# An Asparagine Loop and Its Surroundings on a Bacillota Metallopeptidase

An asparagine set in a glycine-rich loop is the landmark of this site, with acidic side chains and small nonpolar patches arranged around it. The target is a metallopeptidase family protein from Bacillota, possibly a single domain of it, and the binder is a three-helix minibinder of 89 residues.

Target sequence: MTFDAFADAADQLAEQIPPELLEGLNGGIQVSREERRNPGDPPDVRILGEYVTDPYLGAQILLYHGSFRRLFATEPEEVWLEELATTLRHELRHHMENRAGLEDLDREDVEELRRLWEEWVEASGGEA

Starting binder: GEEELKILQAKAKAMYAKVDPKRLKKQGKRTITVFKLELAKLIKLLNDDDDSDADKKKRQIAYLTKSIAILTIYLEQLFKVLAEKAAAQ

A model of the two together, with the target as the first chain:
């Protein structure tokens, strides 16, 4: 997929997310042209997405088109879209886990977020 | 105060300086939707007038403050795009 097609697909997936799940994700869901790897990772391992936090600026999700190109260049668009959705769910789970770890969230708030999460996961990738 | 807001805005600007101008409209729309939800929750908390909600109010205000900083960055980048188009005519 081209970068523009990848970015459009990411925006379409992001539009399906219940807004309550995006609270505190102030930087939103961004796409990057970058190819990302951790120092010391095996040569064939790449970072597809990242959840980045800052105590003063909030949080954002980054989706790395360059890493997708490295790993999925020869794959059909269907495979790219499935992996993009999986990556986005993975990074949003980190955001949910970070919010649930805050001591000032009560049990009712955590249970509501969990229900919304489960509903969105089923709707976005809940094929039997 | 005002100095702290400027520092927050400068850090946010550096963090989000790589936002693709083609995506500013969609990113701004999503941020506005989240901001509206965050504001509605704060209004609800204020109407309940319950001191036990102080930490929830503080968190909600922090979310709103950060969302405003991001929207300001998106608006500034949009004005740059408009100014560049006007200069190119």
């Amino acid at each position: 997929m081209t970068f523009d097609a990848f970015a459009d697909a990411a925006d379409q997936l992001a539009e399906q997310i219940p807004p309550e799940l995006l609270e505190g994700l102030n930087g939103g869901i961004q796409v990057s042209r970058e190819e990302r790897r951790n120092p010391g990772d095996p040569p064939d391992v790449r970072i597809l997405g990242e959840y980045v936090t800052d105590p003063y600026l909030g949080a954002q999700i980054l989706l790395y088109h360059g890493s997708f190109r490295r790993l999925f260049a020869t794959e059909p668009e269907e495979v790219w879209l499935e992996e993009l959705a999986t990556t986005l769910r993975h990074e949003l789970r980190h955001h949910m886990e970070n919010r649930a770890g805050l001591e000032d969230l009560d049990r009712e708030d955590v249970e509501e977020l969990r229900r919304l999460w489960e509903e969105w996961v089923e709707a976005s990738g809940g094929e039997a | 105060g005002e100095e702290e807001l400027k520092i927050l805005q400068a850090k946010a600007k550096a963090m989000y300086a790589k936002v693709d101008p083609k995506r500013l409209k969609k990113q701004g729309k999503r941020t506005i939707t989240v901001f509206k939800l965050e504001l509605a929750k704060l209004i609800k908390l204020l109407n309940d007038d319950d001191d036990s909600d102080a930490d929830k109010k503080k968190r909600q205000i922090a979310y709103l403050t950060k969302s405003i900083a991001i929207l300001t960055i998106y608006l500034e980048q949009l004005f740059k795009v408009l100014a560049e188009k006007a200069a190119a005519q």

The structures and binding effects described here are all computed, not measured, and may be mistaken.

In the starting model, the binder's helix 3 lies across the landmark asparagine, N26, and extends to target D104 and D106. Helix 2 runs from target D11 past P19 and L22 to E23, while helix 1 rests on the loop holding target Y56 and L57. Mutations are always in the binder, and each mutant is built from and compared with the best design so far.

## The acidic rim and the central loops

Mutant: R23→F with Y74→D; predicted classification: strongly affinity-reducing. Binder R23, in helix 2, ordinarily lies against target A7 and forms salt bridges with target D8 and D11, while binder Y74, in helix 3, hydrogen-bonds to target Q30. Phenylalanine cannot pair with a carboxylate, and aspartate is much shorter than tyrosine and brings negative charge to an acidic target. No reliable bound structure emerges, and either mutation could be responsible.

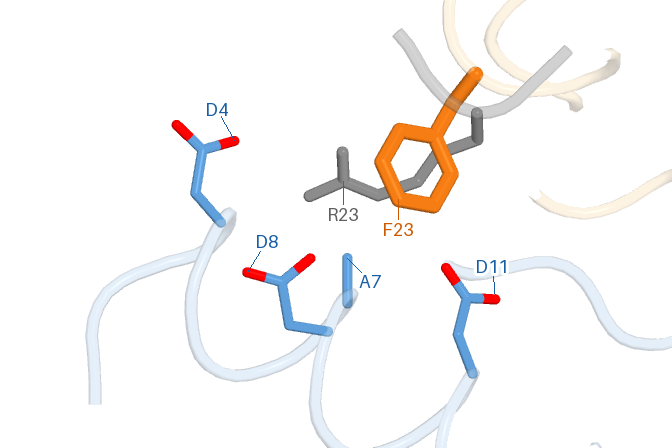
R23→F beside target D4, A7, D8 and D11, with the old side chain gray, the new one orange and target residues blue. Throughout, dashed lines are the polar contacts of just the one model drawn; the description keeps to bonds found in a majority of the models.

The binder bearing L8→Y and S67→A is predicted to stick to the target far worse than the best design so far. Binder L8, in helix 1, sits against target Y56, and binder S67, in helix 3, hydrogen-bonds to target N26. The model cannot place this mutant with any certainty. The added ring may crowd Y56, and alanine lacks the serine hydroxyl, but the two effects cannot be separated.

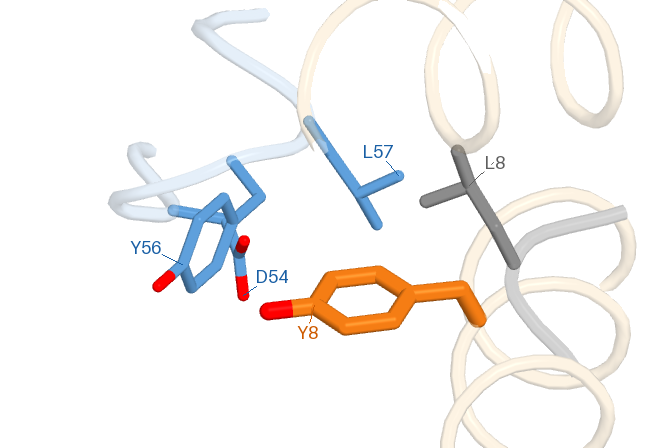
L8→Y near target D54, Y56 and L57.

K41→E together with K56→D strongly disfavors binding in the prediction. Binder K41, in helix 2, forms a salt bridge with target E23, and binder K56, in helix 3, forms one with target D106. Each reversal sets like charges face to face, which plausibly explains why no convincing complex is found, although the share of each is unknown.

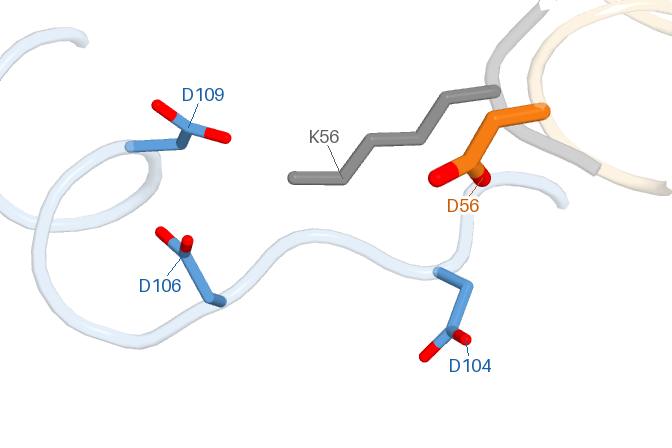
K56→D near target D104, D106 and D109.

## The face of helix 1 and its polar neighbors

Mutant: M15→Q; predicted classification: about affinity-neutral. The methionine, in helix 1, leans on target L57 and Q60, whereas the glutamine hydrogen-bonds to Q60. Elsewhere a few contacts shift, and binder Y74 loses its bond to target Q30. A position between a nonpolar and a polar neighbor can apparently use either kind of chemistry. Methionine is kept.

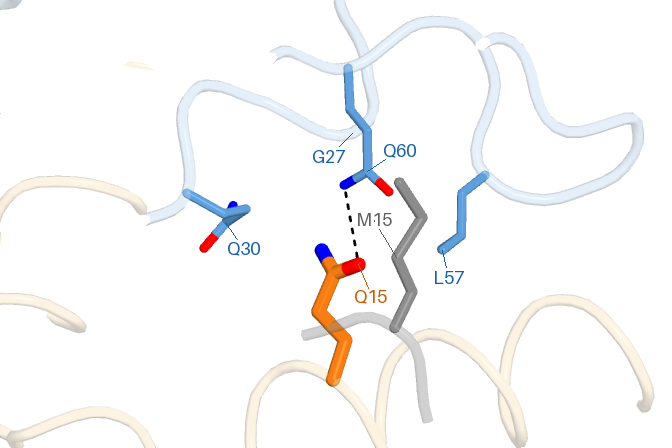
M15→Q among target G27, Q30, L57 and Q60.

The binder bearing A12→L is expected to hold the target much less well than the best design so far. Binder A12 touches target L57 with just a methyl group, and with leucine there the binder finds no dependable docking position. Although a leucine pair is chemically compatible, helix 1 probably passes too close to leave room for one.

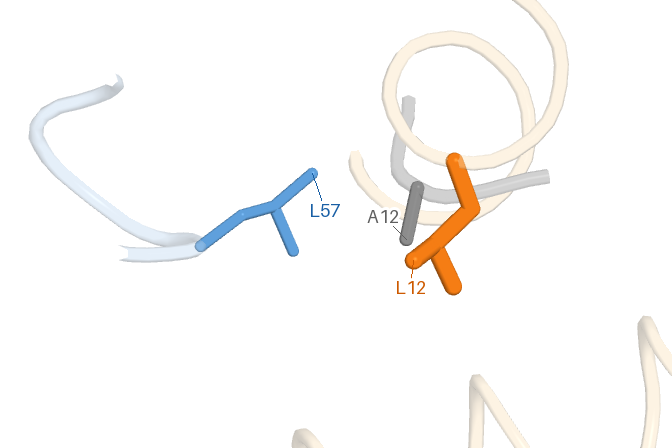
A12→L next to target L57.

E38→K, in helix 2, is computed to disfavor binding sharply. Binder E38 lies against target E23, so a lysine might seem the natural partner, yet the mutant yields no trustworthy complex. The starting contacts do not explain this, and the case shows the limits of pairing charges by proximity alone.

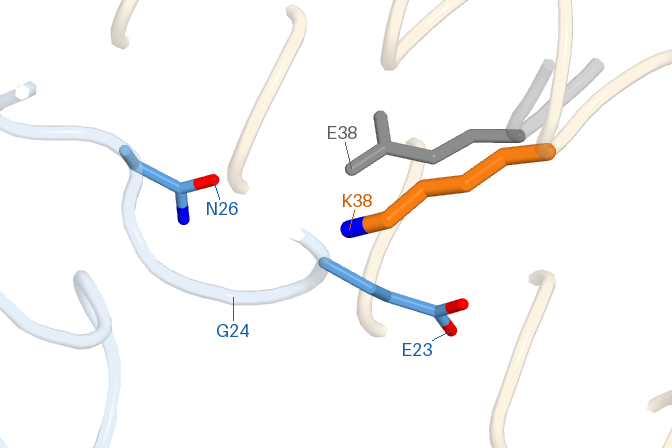
E38→K near target E23, G24 and N26.

Mutant: Y16→Q with K66→F; predicted classification: strongly affinity-reducing. Binder Y16, in helix 1, covers target G27 and hydrogen-bonds to its backbone, while binder K66, in helix 3, rests on target N26 and G58. Glycines leave the main chain exposed, so a partner must fit closely. Removing one ring and adding another may each upset that fit, but the bound arrangement is too uncertain to tell.

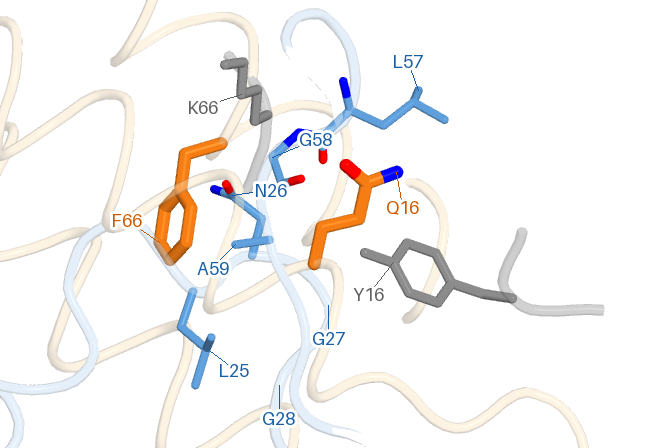
Y16→Q and K66→F around target N26, G27, L57 and G58.

The binder bearing V19→R is predicted to stick about as well as the best design so far. The valine, in the loop after helix 1, only grazes target Q30, and the arginine finds no lasting partner. Other contacts trade off: binder E38 gains a hydrogen bond to target N26, while binder R30 and R59 lose salt bridges. Positive charge seems to add little without an acid in reach, and valine stays.

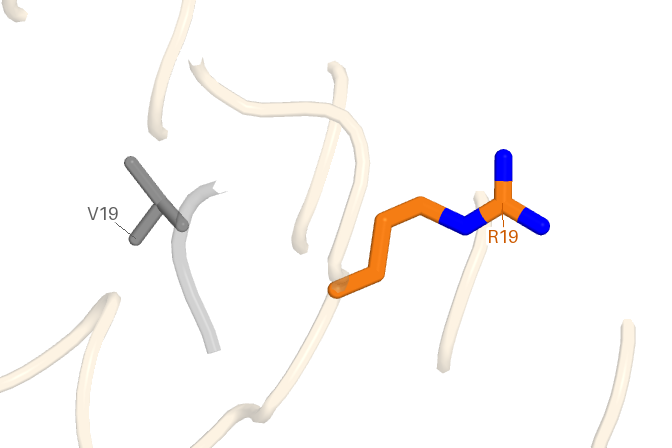
V19→R, with no target residue close enough to be drawn.

## The tyrosine loop and the proline patch

L8→A, in helix 1, favors binding according to the model. Alanine still touches target Y56, as leucine did, while binder R59 exchanges its salt bridge with target D104 for contact with E103. These contacts offer no clear reason for the gain, though a smaller side chain may let the helix settle more easily against the loop. This mutant becomes the best design so far, and A8 is carried forward.

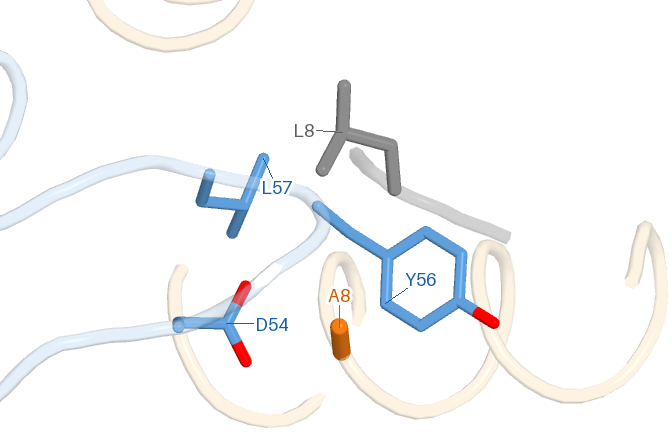
L8→A beside target D54, Y56 and L57.

Mutant: A8→D with L37→F; predicted classification: strongly affinity-reducing. Binder A8 meets the ring of target Y56, and binder L37, in helix 2, covers target P19 and E20. Aspartate puts a charge into a nonpolar contact, while phenylalanine adds bulk. No credible complex results, and this mutant alone cannot show which matters.

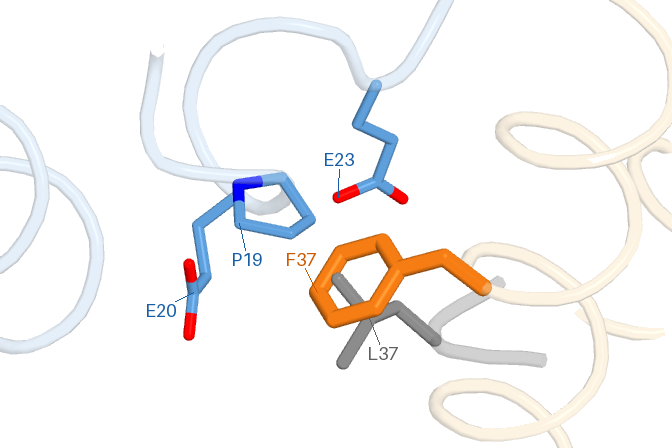
L37→F near target P19, E20 and E23.

The binder bearing only L37→F is expected to bind roughly as well as the best design so far. The ring covers the same target P19 and E20 as leucine, so this patch appears to have room for a larger nonpolar group. That points to A8→D as the likely cause of the preceding loss. Leucine is retained.

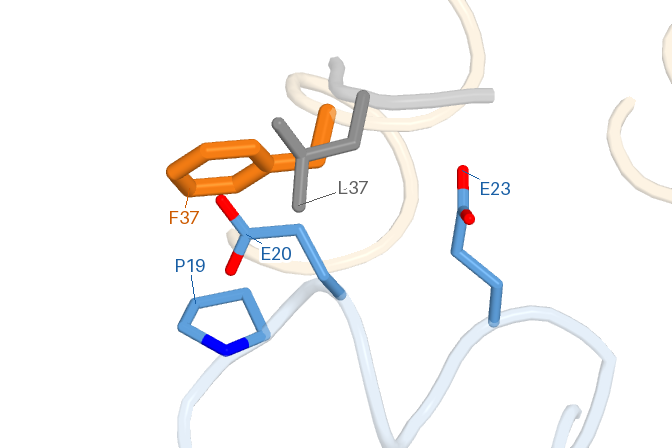
L37→F alone, with target P19, E20 and E23.

## Helices 2 and 3 around the asparagine

S67→K, in helix 3, has a strongly unfavorable influence on predicted binding. The short serine hydrogen-bonds to target N26, and its replacement leaves the binder without a well-defined place on the target. Lysine can donate hydrogen bonds too, but is probably too long for this spot. The earlier mutant containing S67→A is also consistent with a need for a small polar group.

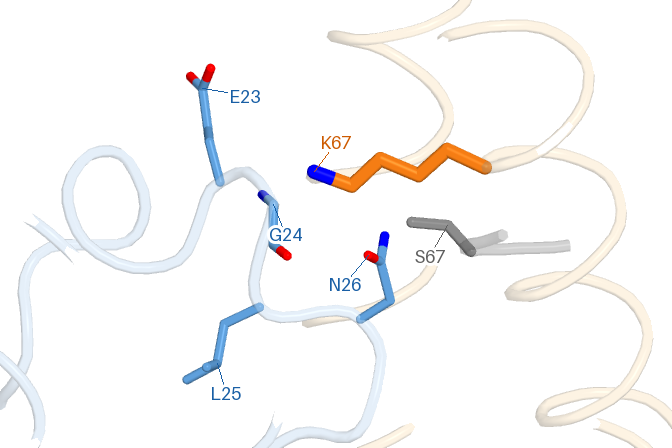
S67→K beside target E23, G24, L25 and N26.

Mutant: L5→I with V34→Q; predicted classification: affinity-reducing. In helix 1, isoleucine keeps the leucine's contact with target Y56. In helix 2, glutamine keeps the valine's contact with target L22 and adds a hydrogen bond to the backbone of target P19. However, binder K26, R30 and L37 lose their packing against target D11, L22 and E20, respectively. The new bond may not repay the looser fit along helix 2, although L5→I could also contribute. Neither is kept.

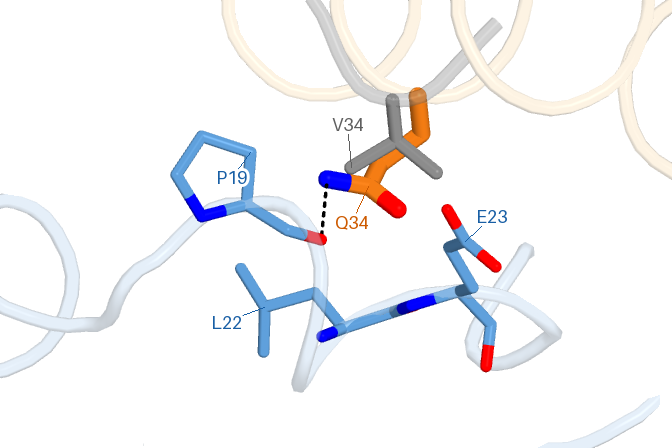
V34→Q among target P19, L22 and E23.

The binder bearing R59→Y is computed to stick about as well as the best design so far. Here the arginine, in helix 3, touches target L102 and E103 and hydrogen-bonds to the L102 backbone, while tyrosine rests on target D104 instead. Since the arginine's partners vary from model to model, this edge of the site seems adaptable. Arginine remains.

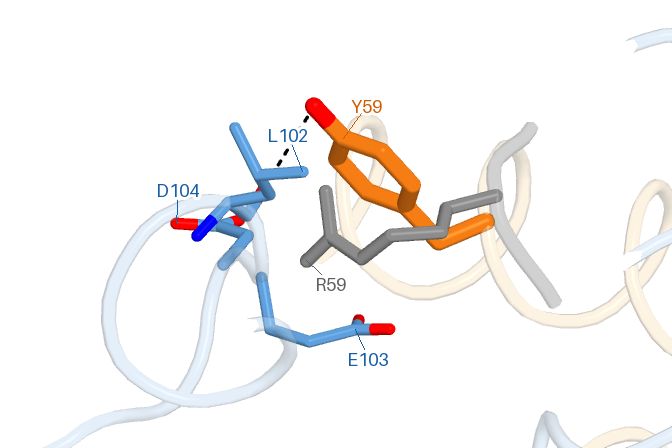
R59→Y near target L102, E103 and D104.

K66→L, in helix 3, is predicted to disfavor binding heavily. Binder K66 now spans target N26, Y56, L57 and G58, linking the two central loops, and the leucine mutant gives no secure model of the complex. A long, flexible chain with a charged tip may suit this partly polar gap better than a stiffer nonpolar group, a reading that also fits the mutant containing K66→F.

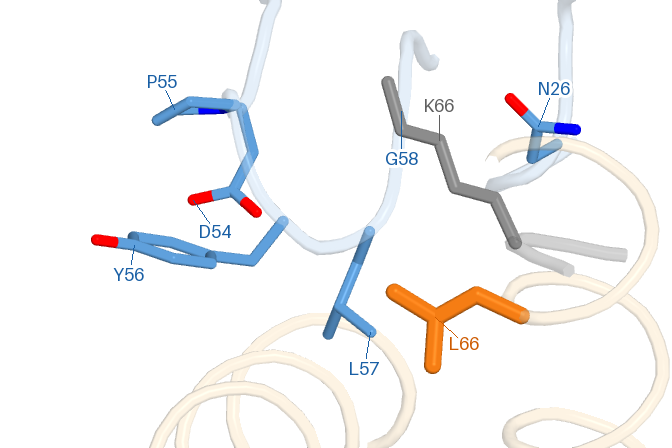
K66→L among target N26, Y56, L57 and G58.

Mutant: T31→L with L37→M; predicted classification: strongly affinity-enhancing. Both lie in helix 2. The threonine has no consistent target partner, and its leucine replacement just brushes target N26. Methionine keeps the contacts with target P19 and E20 and extends to E23, while binder R59 regains its salt bridge with target D104. Methionine's flexibility may fit the patch better, and leucine may steady the helix, but neither can be credited alone. Both are carried forward.

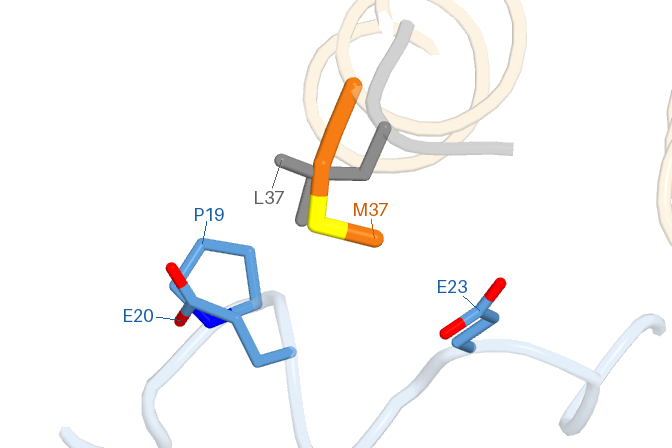
L37→M against target P19, E20 and E23.

## The interface as a whole

This last mutant is the best overall. With L8→A, T31→L and L37→M, it has a confidently modeled interface and is predicted to bind far better than the starting design.

Final binder: GEEELKIAQAKAKAMYAKVDPKRLKKQGKRLITVFKMELAKLIKLLNDDDDSDADKKKRQIAYLTKSIAILTIYLEQLFKVLAEKAAAQ

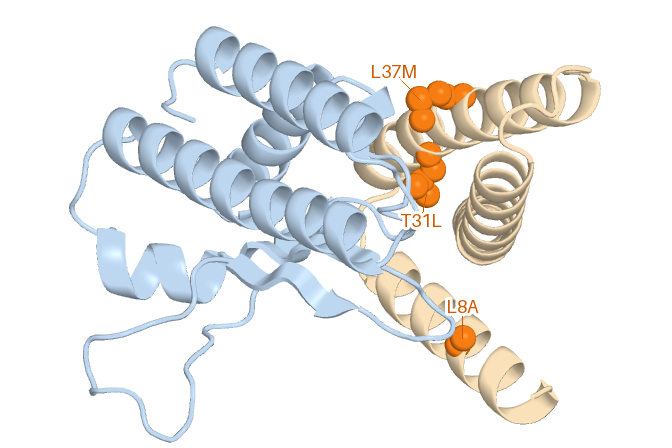
The final complex, with the target pale blue, the binder pale orange and the side chains that differ from the start as orange spheres.

At the center, the predictions favor a small hydrogen-bonding side chain, binder S67, against target N26, with binder I70, L71 and Y74 packed around that asparagine. They favor keeping lysine at binder position 66, even though it is not among the final model's main contacts. Facing target Y56 and L57, they favor alanine at binder positions 8 and 12.

Along helix 2, the favored surface is nonpolar, with binder V34 on target L22 and M37 on the P19 patch, accompanied by L31. Around the rim, the final model pairs binder R23 and R30 with target D11, binder K41 with target E23, and binder K56 with target D106 and D109, although none of these pairs is tested singly. Binder positions 15, 19 and 59 each tolerate the one substitution tried.

The predictions argue against extra bulk at binder positions 12 and 67, an acid at position 8, a nonpolar group at 66, and reversing the rim's two lysines together. They also favor keeping binder E38, which hydrogen-bonds to the backbone of target G24 in the final model: even on this acidic target, added positive charge brings no assured gain.